# Reading a minibinder interface, one mutant at a time

The target, a rhodanese domain-containing protein from flowering plants (Mesangiospermae): MEQPTAQQPQYSTPSAPYKVSQNSSETEVSTVDVLAAKDLVVGLGSHYLDVRTTEEFEKGHADVEKAANIPYMFATPEGRVKNPKFLEQVSSLYRKEDHIVVGCQSGVRSLHAATDLLGAGFKDVKNMGGGYLAWVENGLATRKPEAATDEVAAEP

The starting minibinder, 66 residues long: QIFDSLKAGVKPSPQFKRRFRAYLEEEEEVYGHPVDRAIFEYKGERYYLKLIDGLWYIYKIEPLSQ

Structure prediction before any mutation:
């Protein structure tokens, strides 16, 4: 007989690795939405730390005056690996008391980066939720080297 | 990895799909392995997704707690 009728998806899956992978609450990292992040980095003078790869940054990034790019992960032939000097490099640019908003492409790498910074003693580190993609989607100002890699006349 | 919702009344926009795909790629890069469930925040809401037979489906949506 027709026992199974349509689709009966049972998806018993161990999503533990994903769920434990740090939505912000587990590690006390504060994630703010992109508009709040913009107010912090444009209006209140917080530093913006872009933890995307250099290649991603060169394709376009948030137009923020107090910005730096320090990759949290590097691309390798075998996949991405953490930058082993990340904390050293951040510490060379910022003091522990500085106010820092961390962003990446979609908000995932930056959550992990912010977690590491808090664990290293930085006092005020926030994650920009939605990352650069959300920044662009909301029409916020970007600086883009695409035509500028030729150095363009598009300098401000 | 095209997906659709199994629940009536939910149709992900092209922009949602683009943002989710980027989120998922980044998540898998950080963990170093594929995942089959995701919690994805988009435009003030939290979306819960699961992978079924190669397609991603939204199965729960809730407002972000503020």
């Amino acid at each position: 007989m027709e026992q199974p009728t349509a689709q009966q998806p049972q998806y018993s899956t161990p999503s533990a690795p994903y769920k434990v992978s740090q939505n912000s609450s587990e590690t006390e990292v504060s994630t703010v939405d992109v508009l709040a992040a913009k107010d912090l980095v444009v209006g209140l003078g917080s530093h913006y730390l872009d933890v995307r790869t250099t290649e991603e940054f060169e394709k376009g990034h948030a137009d923020v005056e107090k910005a730096a790019n320090i990759p949290y992960m590097f691309a390798t032939p075998e996949g991405r690996v953490k930058n082993p000097k990340f904390l050293e490099q951040v510490s060379s640019l910022y003091r522990k008391e500085d106010h820092i908003v961390v962003g990446c492409q979609s908000g995932v790498r930056s959550l992990h980066a912010a977690t590491d910074l808090l664990g290293a003693g930085f006092k005020d580190v926030k994650n920009m939720g939605g990352g650069y993609l959300a920044w662009v989607e909301n029409g916020l100002a970007t600086r883009k080297p695409e035509a500028a890699t030729d150095e363009v006349a598009a300098e401000p | 990895q095209i997906f659709d919702s199994l629940k009536a009344g939910v149709k992900p926009s092209p922009q949602f799909k683009r943002r989710f795909r980027a989120y998922l790629e980044e998540e898998e890069e950080v963990y170093g392995h594929p995942v089959d469930r995701a919690i994805f925040e988009y435009k003030g809401e939290r979306y819960y997704l699961k992978l079924i037979d190669g397609l991603w489906y939204i199965y729960k949506i809730e407002p972000l707690s503020q």

The site combines target helix residues V108, R109, H112, A134 and E137 with loop residue S106 and strand residue R80. Binder helix 1 lies across it, pairing R19, E26 and E29 with target E137, R109 and R80, respectively, while binder Y23, E27 and V30 rest against V108 or H112.

All structures and binding effects here are computed, not measured, and may be mistaken. Mutations always refer to the binder, and each mutant is compared with the parent sequence, the best design so far.

## 1. Y31R

Q: Binder Y31, in helix 1, only grazes target H112. Should Y31R be considered a gain-of-binding variant?

A: Yes, it is predicted to gain binding. The arginine makes no lasting contact, but the binder sits differently, with its E26 now also hydrogen-bonding to the backbone of target Q105 and V108. The benefit is probably indirect. This mutant becomes the parent sequence.

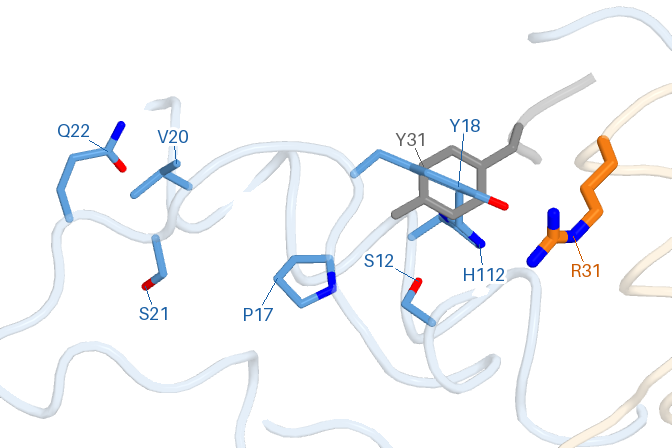
Y31R with target Y18, V20 and H112; old side chains are gray, new ones orange and target residues blue. Throughout, dashed lines are the polar contacts of just the one model drawn; the discussion ignores those that don't recur across predictions.

## 2. Q15R+Y23E+E26W+I39W

Q: In helix 1, Q15 meets target E137, Y23 meets V108, and E26 binds the S106 loop and R109. I39, in strand 2, has no stable partner. What verdict would you give Q15R+Y23E+E26W+I39W?

A: Unfavourable; predicted binding falls sharply, and no reliable pose emerges. Tryptophan cannot reproduce the carboxylate's bonds at position 26, though any of the mutations could contribute.

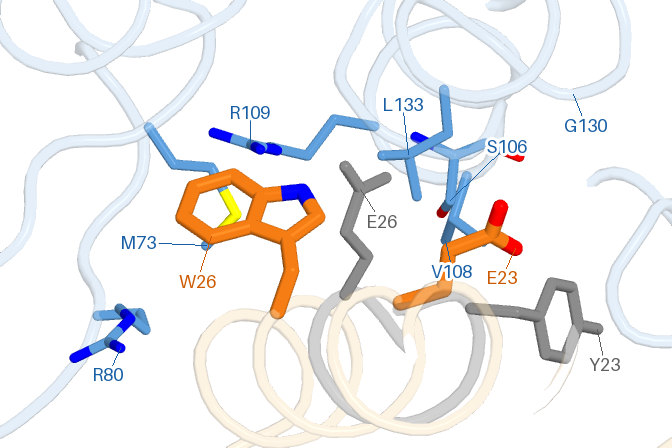
E26W and Y23E with target S106, V108 and R109.

## 3. A38Y

Q: Binder A38, in strand 2, makes no consistent target contact. Statement: A38Y would impair recognition. True?

A: True, modelled recognition is severely impaired, leaving the placement uncertain. Lost contacts cannot explain this; perhaps the ring crowds the binder's own fold.

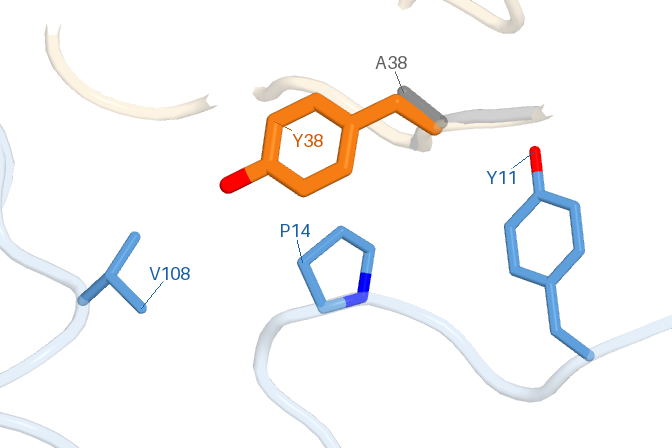
A38Y with target Y11, P14 and V108.

## 4. L6T+R18H+V30W+R31V

Q: Binder V30 nestles against target M73, R109 and H112, and R18 brushes E137. Loop residue L6 and helix residue R31 lack regular partners. Should L6T+R18H+V30W+R31V count as a gain-of-binding variant?

A: No, it is predicted to lose heavily, with no dependable pose. Tryptophan may overfill the valine's space, but that mutation is not tested alone.

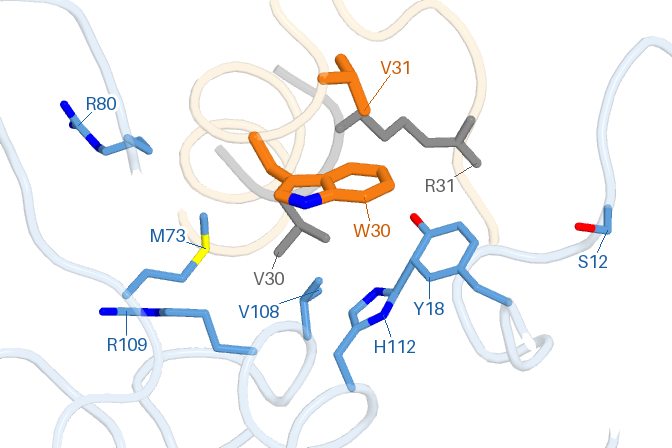
V30W and R31V with target M73, R109 and H112.

## 5. I39W

Q: Binder I39 has no persistent hold on the target. What is your verdict on I39W alone?

A: Unfavourable; computed binding drops steeply and the pose becomes uncertain. This mutation could therefore account for mutant 2 by itself. Isoleucine's branched side chain suits strands, so the cause may be structural.

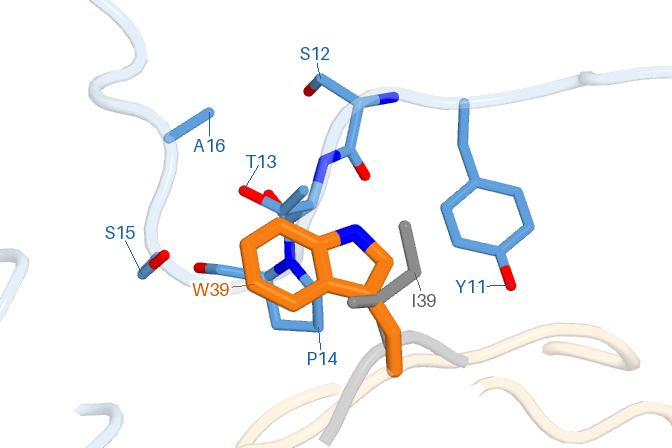
I39W with target residues Y11 to A16.

## 6. Y23L+E26Y+E29T+I39L

Q: Binder Y23 rests on target V108, E26 and E29 form salt bridges with R109 and R80, and I39 has no firm contact. Statement: Y23L+E26Y+E29T+I39L would impair recognition. True?

A: True, predicted recognition suffers greatly, and no convincing arrangement remains. Removing two negative charges that face arginines is a plausible cause, although the four effects cannot be separated.

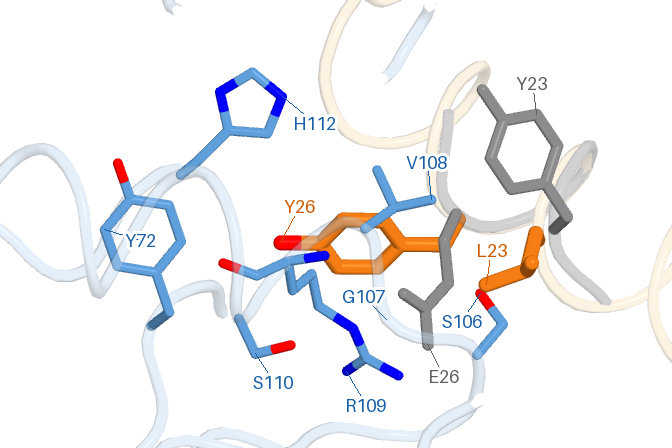
E26Y and Y23L with target S106, V108 and R109.

## 7. A22Q

Q: Binder A22, in helix 1, lightly touches target S106 and L133. Should A22Q be considered a gain-of-binding variant?

A: No, it is expected to lose binding, though less drastically than the preceding mutant. Its pose is unresolved. A light contact need not mean spare room, and glutamine may be too long.

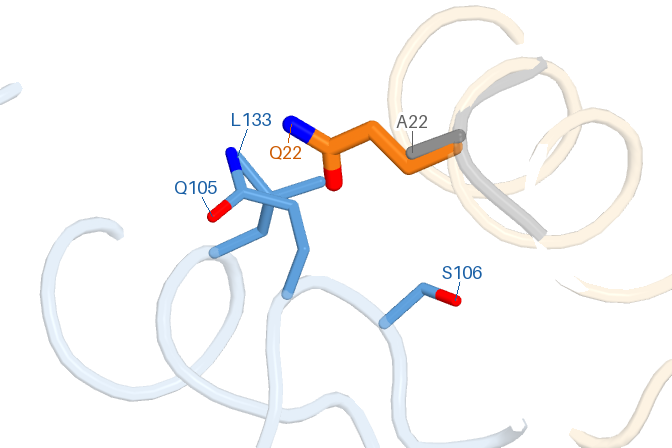
A22Q with target Q105, S106 and L133.

## 8. A22R

Q: Arginine adds length and positive charge where alanine skims target S106 and L133. What verdict would you give A22R?

A: Unfavourable; predicted binding goes far down, without a trustworthy pose. Any attraction to target E137 seems insufficient to offset the bulk.

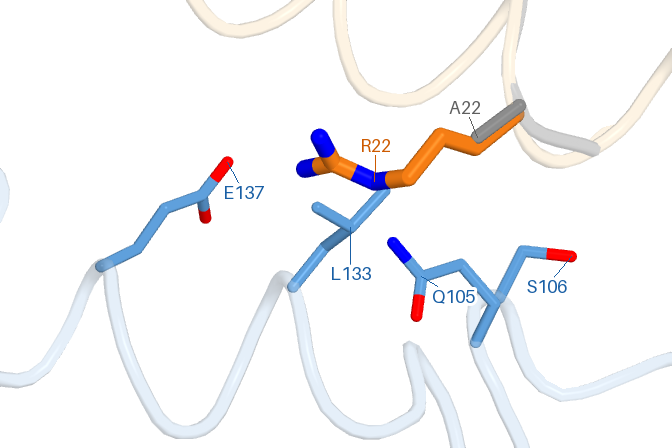
A22R with target S106, L133 and E137.

## 9. A22K

Q: Lysine offers a slimmer positive side chain at the same spot beside target S106 and L133. Statement: A22K would impair recognition. True?

A: True, the modelled loss is large and the placement again unclear. Fitting a long, charged group between helix and target is probably costly.

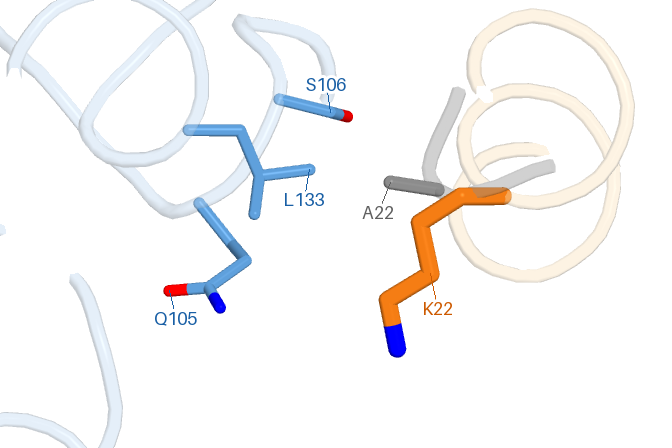
A22K with target Q105, S106 and L133.

## 10. R18M+R31P+E41Y+K50R

Q: Binder R18 grazes target E137, while R31, E41 in strand 2 and K50 in strand 3 make no sustained contact. Is R18M+R31P+E41Y+K50R a gain-of-binding variant?

A: No, it is predicted to lose much of its binding and has no secure pose. Proline lacks the backbone NH that helices use and may distort helix 1, but no single mutation can be blamed.

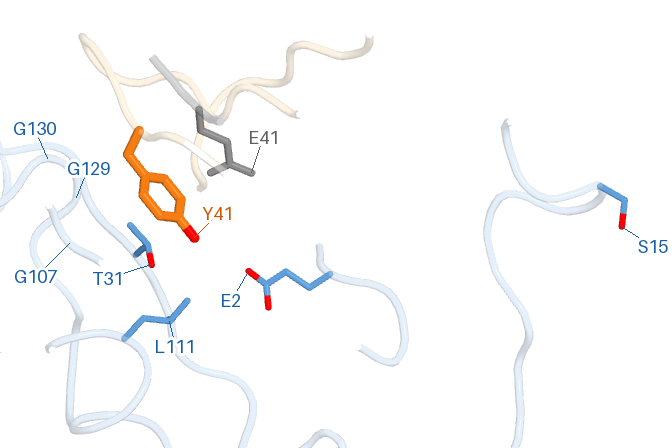
E41Y with target T31, G129 and G130.

## 11. R19K

Q: Binder R19 lies against target A134 and forms a salt bridge with E137. What verdict would you give the charge-preserving R19K?

A: Unfavourable; expected binding plunges, and the binder cannot be reliably placed. Charge alone appears insufficient. Arginine's longer reach and flat, multiply hydrogen-bonding tip probably serve this glutamate better.

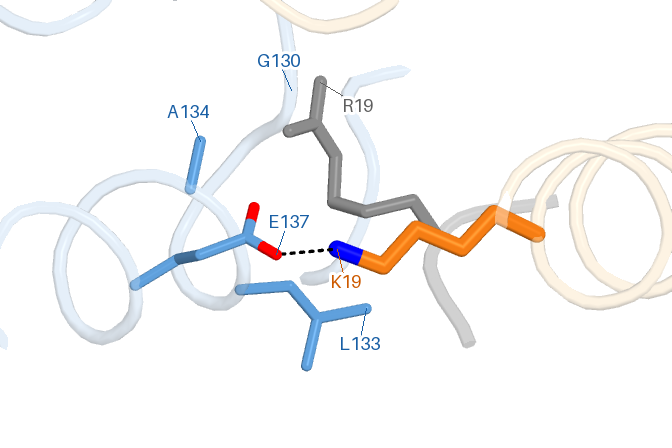
R19K with target L133, A134 and E137.

## 12. Q15E+R18N+E26V+I39L

Q: Binder Q15 and R18 border target E137, E26 grips the S106 loop and R109, and I39 has no regular partner. Statement: Q15E+R18N+E26V+I39L would impair recognition. True?

A: True, computed recognition is badly impaired, with no clear pose. Glutamate at 15 may repel target E137, and valine at 26 has no side-chain hydrogen bonds to offer. Their shares of the loss are unknown.

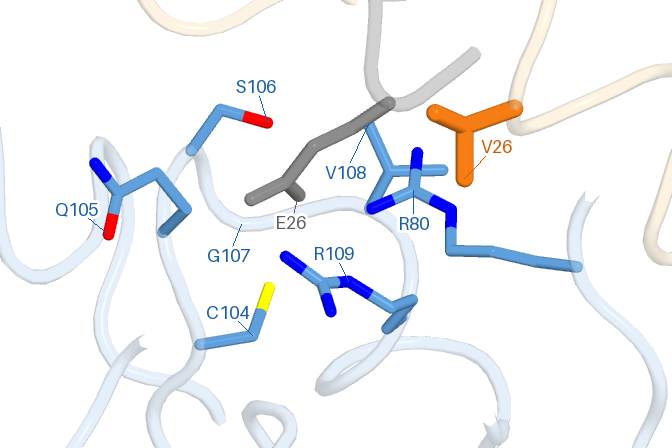
E26V with target Q105, S106, V108 and R109.

## 13. A22G

Q: Glycine removes the methyl group that brushes target S106 and L133. Should A22G be considered a gain-of-binding variant?

A: No, a large loss is predicted, and the pose is indeterminate. Glycine tends to loosen helices. With both larger and smaller residues losing, alanine seems to balance compactness and helix stability.

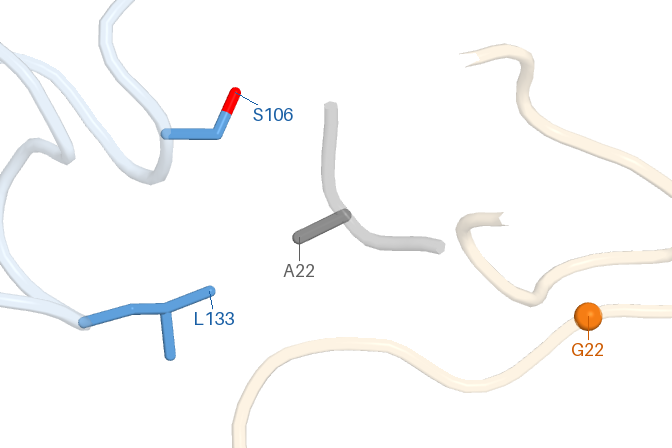
A22G with target S106 and L133.

## 14. Y23H+E27M+R31Y+R37Y

Q: Binder Y23 and E27 both lean on target V108, while R31 and strand 2 residue R37 lack stable contacts. What verdict would you give Y23H+E27M+R31Y+R37Y?

A: Favourable; predicted binding goes up, and the pose shifts. Binder H23 retains V108, M27 covers V108 and Y18, the restored Y31 meets Y18 and H112, and Y37 skims target A16 to K19.

Replacing three charged side chains with less polar ones plausibly suits this greasy patch, but the credit belongs to the group. Given mutant 1, the value of tyrosine at 31 seems to depend on its surroundings. All four mutations enter the parent sequence.

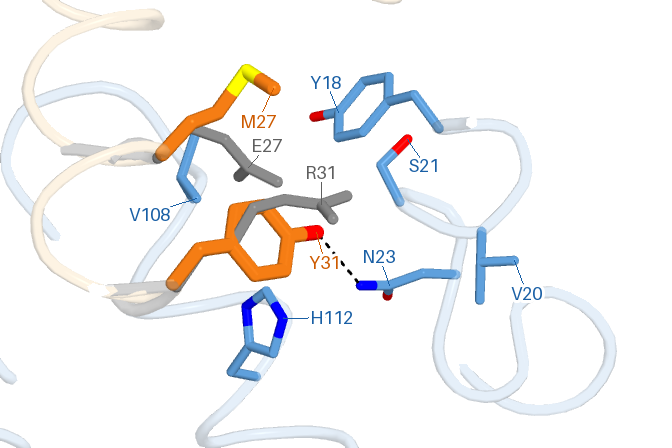
R31Y and E27M with target Y18, V20, V108 and H112.

## 15. A38W

Q: Binder A38 now just reaches target Y18. Statement: A38W would impair recognition. True?

A: True, modelled recognition deteriorates sharply and no credible pose survives. As with A38Y, a large ring probably does not fit, even with a target aromatic nearby.

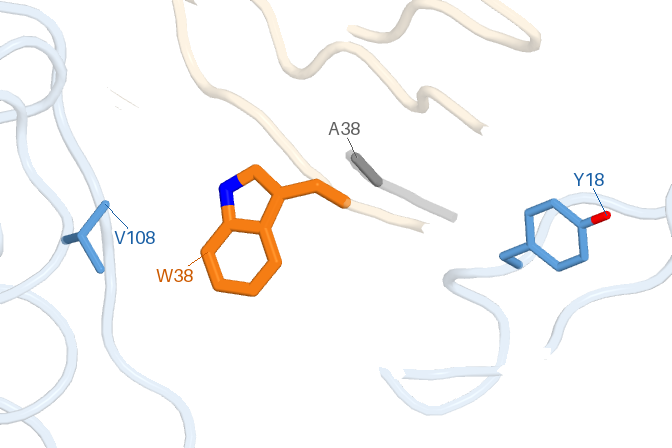
A38W with target Y18 and V108.

## 16. K50F

Q: Binder K50, in strand 3, has no enduring target contact. Should K50F be considered a gain-of-binding variant?

A: No, it is predicted to lose substantially, and its placement is doubtful. The interface contacts offer no explanation; the lysine may matter within the binder.

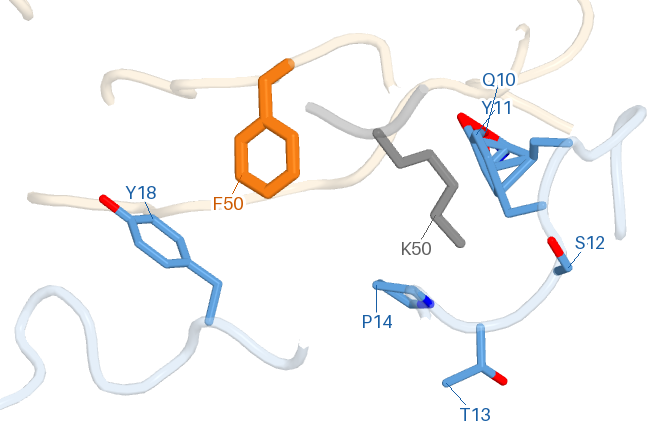
K50F with target Y11, P14 and Y18.

## 17. E41Y

Q: Binder E41, in strand 2, now makes glancing contact with target T31. What verdict would you give E41Y alone?

A: Favourable; predicted binding rises greatly. The tyrosine settles against target T31 and G129, where glycine's lack of a side chain probably lets a flat ring lie close.

The pose shifts again. Binder H23 gains packing and hydrogen bonding with target S106, and V30 reaches V20. Binder E26 gives up its packing on S106 and its bonds to the Q105 and V108 backbone. E41Y also appeared in mutant 10, where its companions or the different parent sequence may have masked its value. It is carried forward.

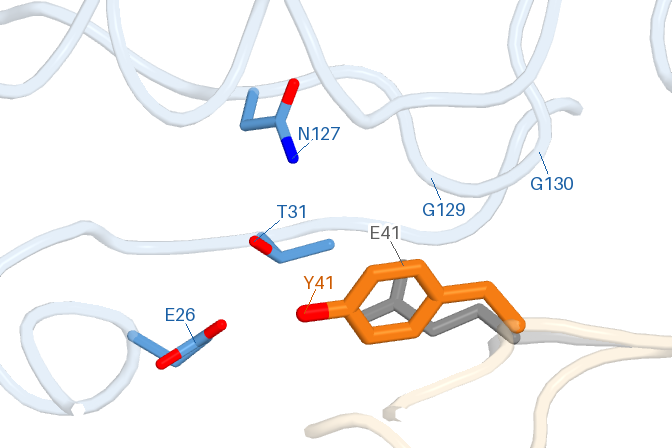
E41Y with target T31, N127 and G129.

## What this target wants

The best design overall is Y23H+E27M+R37Y+E41Y, with position 31 back at its original tyrosine: QIFDSLKAGVKPSPQFKRRFRAHLEEMEEVYGHPVDYAIFYYKGERYYLKLIDGLWYIYKIEPLSQ

Its modelled interface is confident, and it is predicted to bind far better than the starting design.

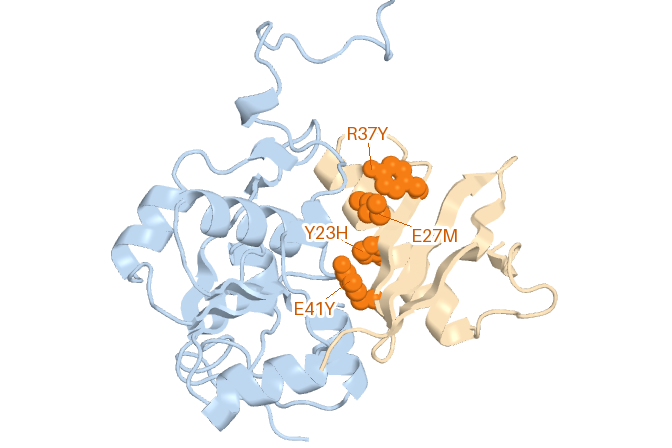
The final complex, with the target pale blue, the binder pale orange and side chains differing from the start as orange spheres.

The predictions favor a helix anchored by complementary charges. Binder R19, supported by Q15, engages target E137; E26 binds S106 and R109; and E29 pairs with R80. Arginine at 19 has direct support, whereas the two glutamates were changed only in combinations.

Around target V108, they favor largely nonpolar packing from binder M27, V30 and Y31, with H23 hydrogen-bonding to S106 and Y31 to H112. Strand 2 widens the interface: binder Y37 meets target Q22, and Y41, the largest gain from a single mutation, covers T31 and G129.

They disfavor lysine at 19, long side chains or glycine in place of A22, and large rings at 38, 39 or 50. Even positions with little target contact can restrict which side chains work.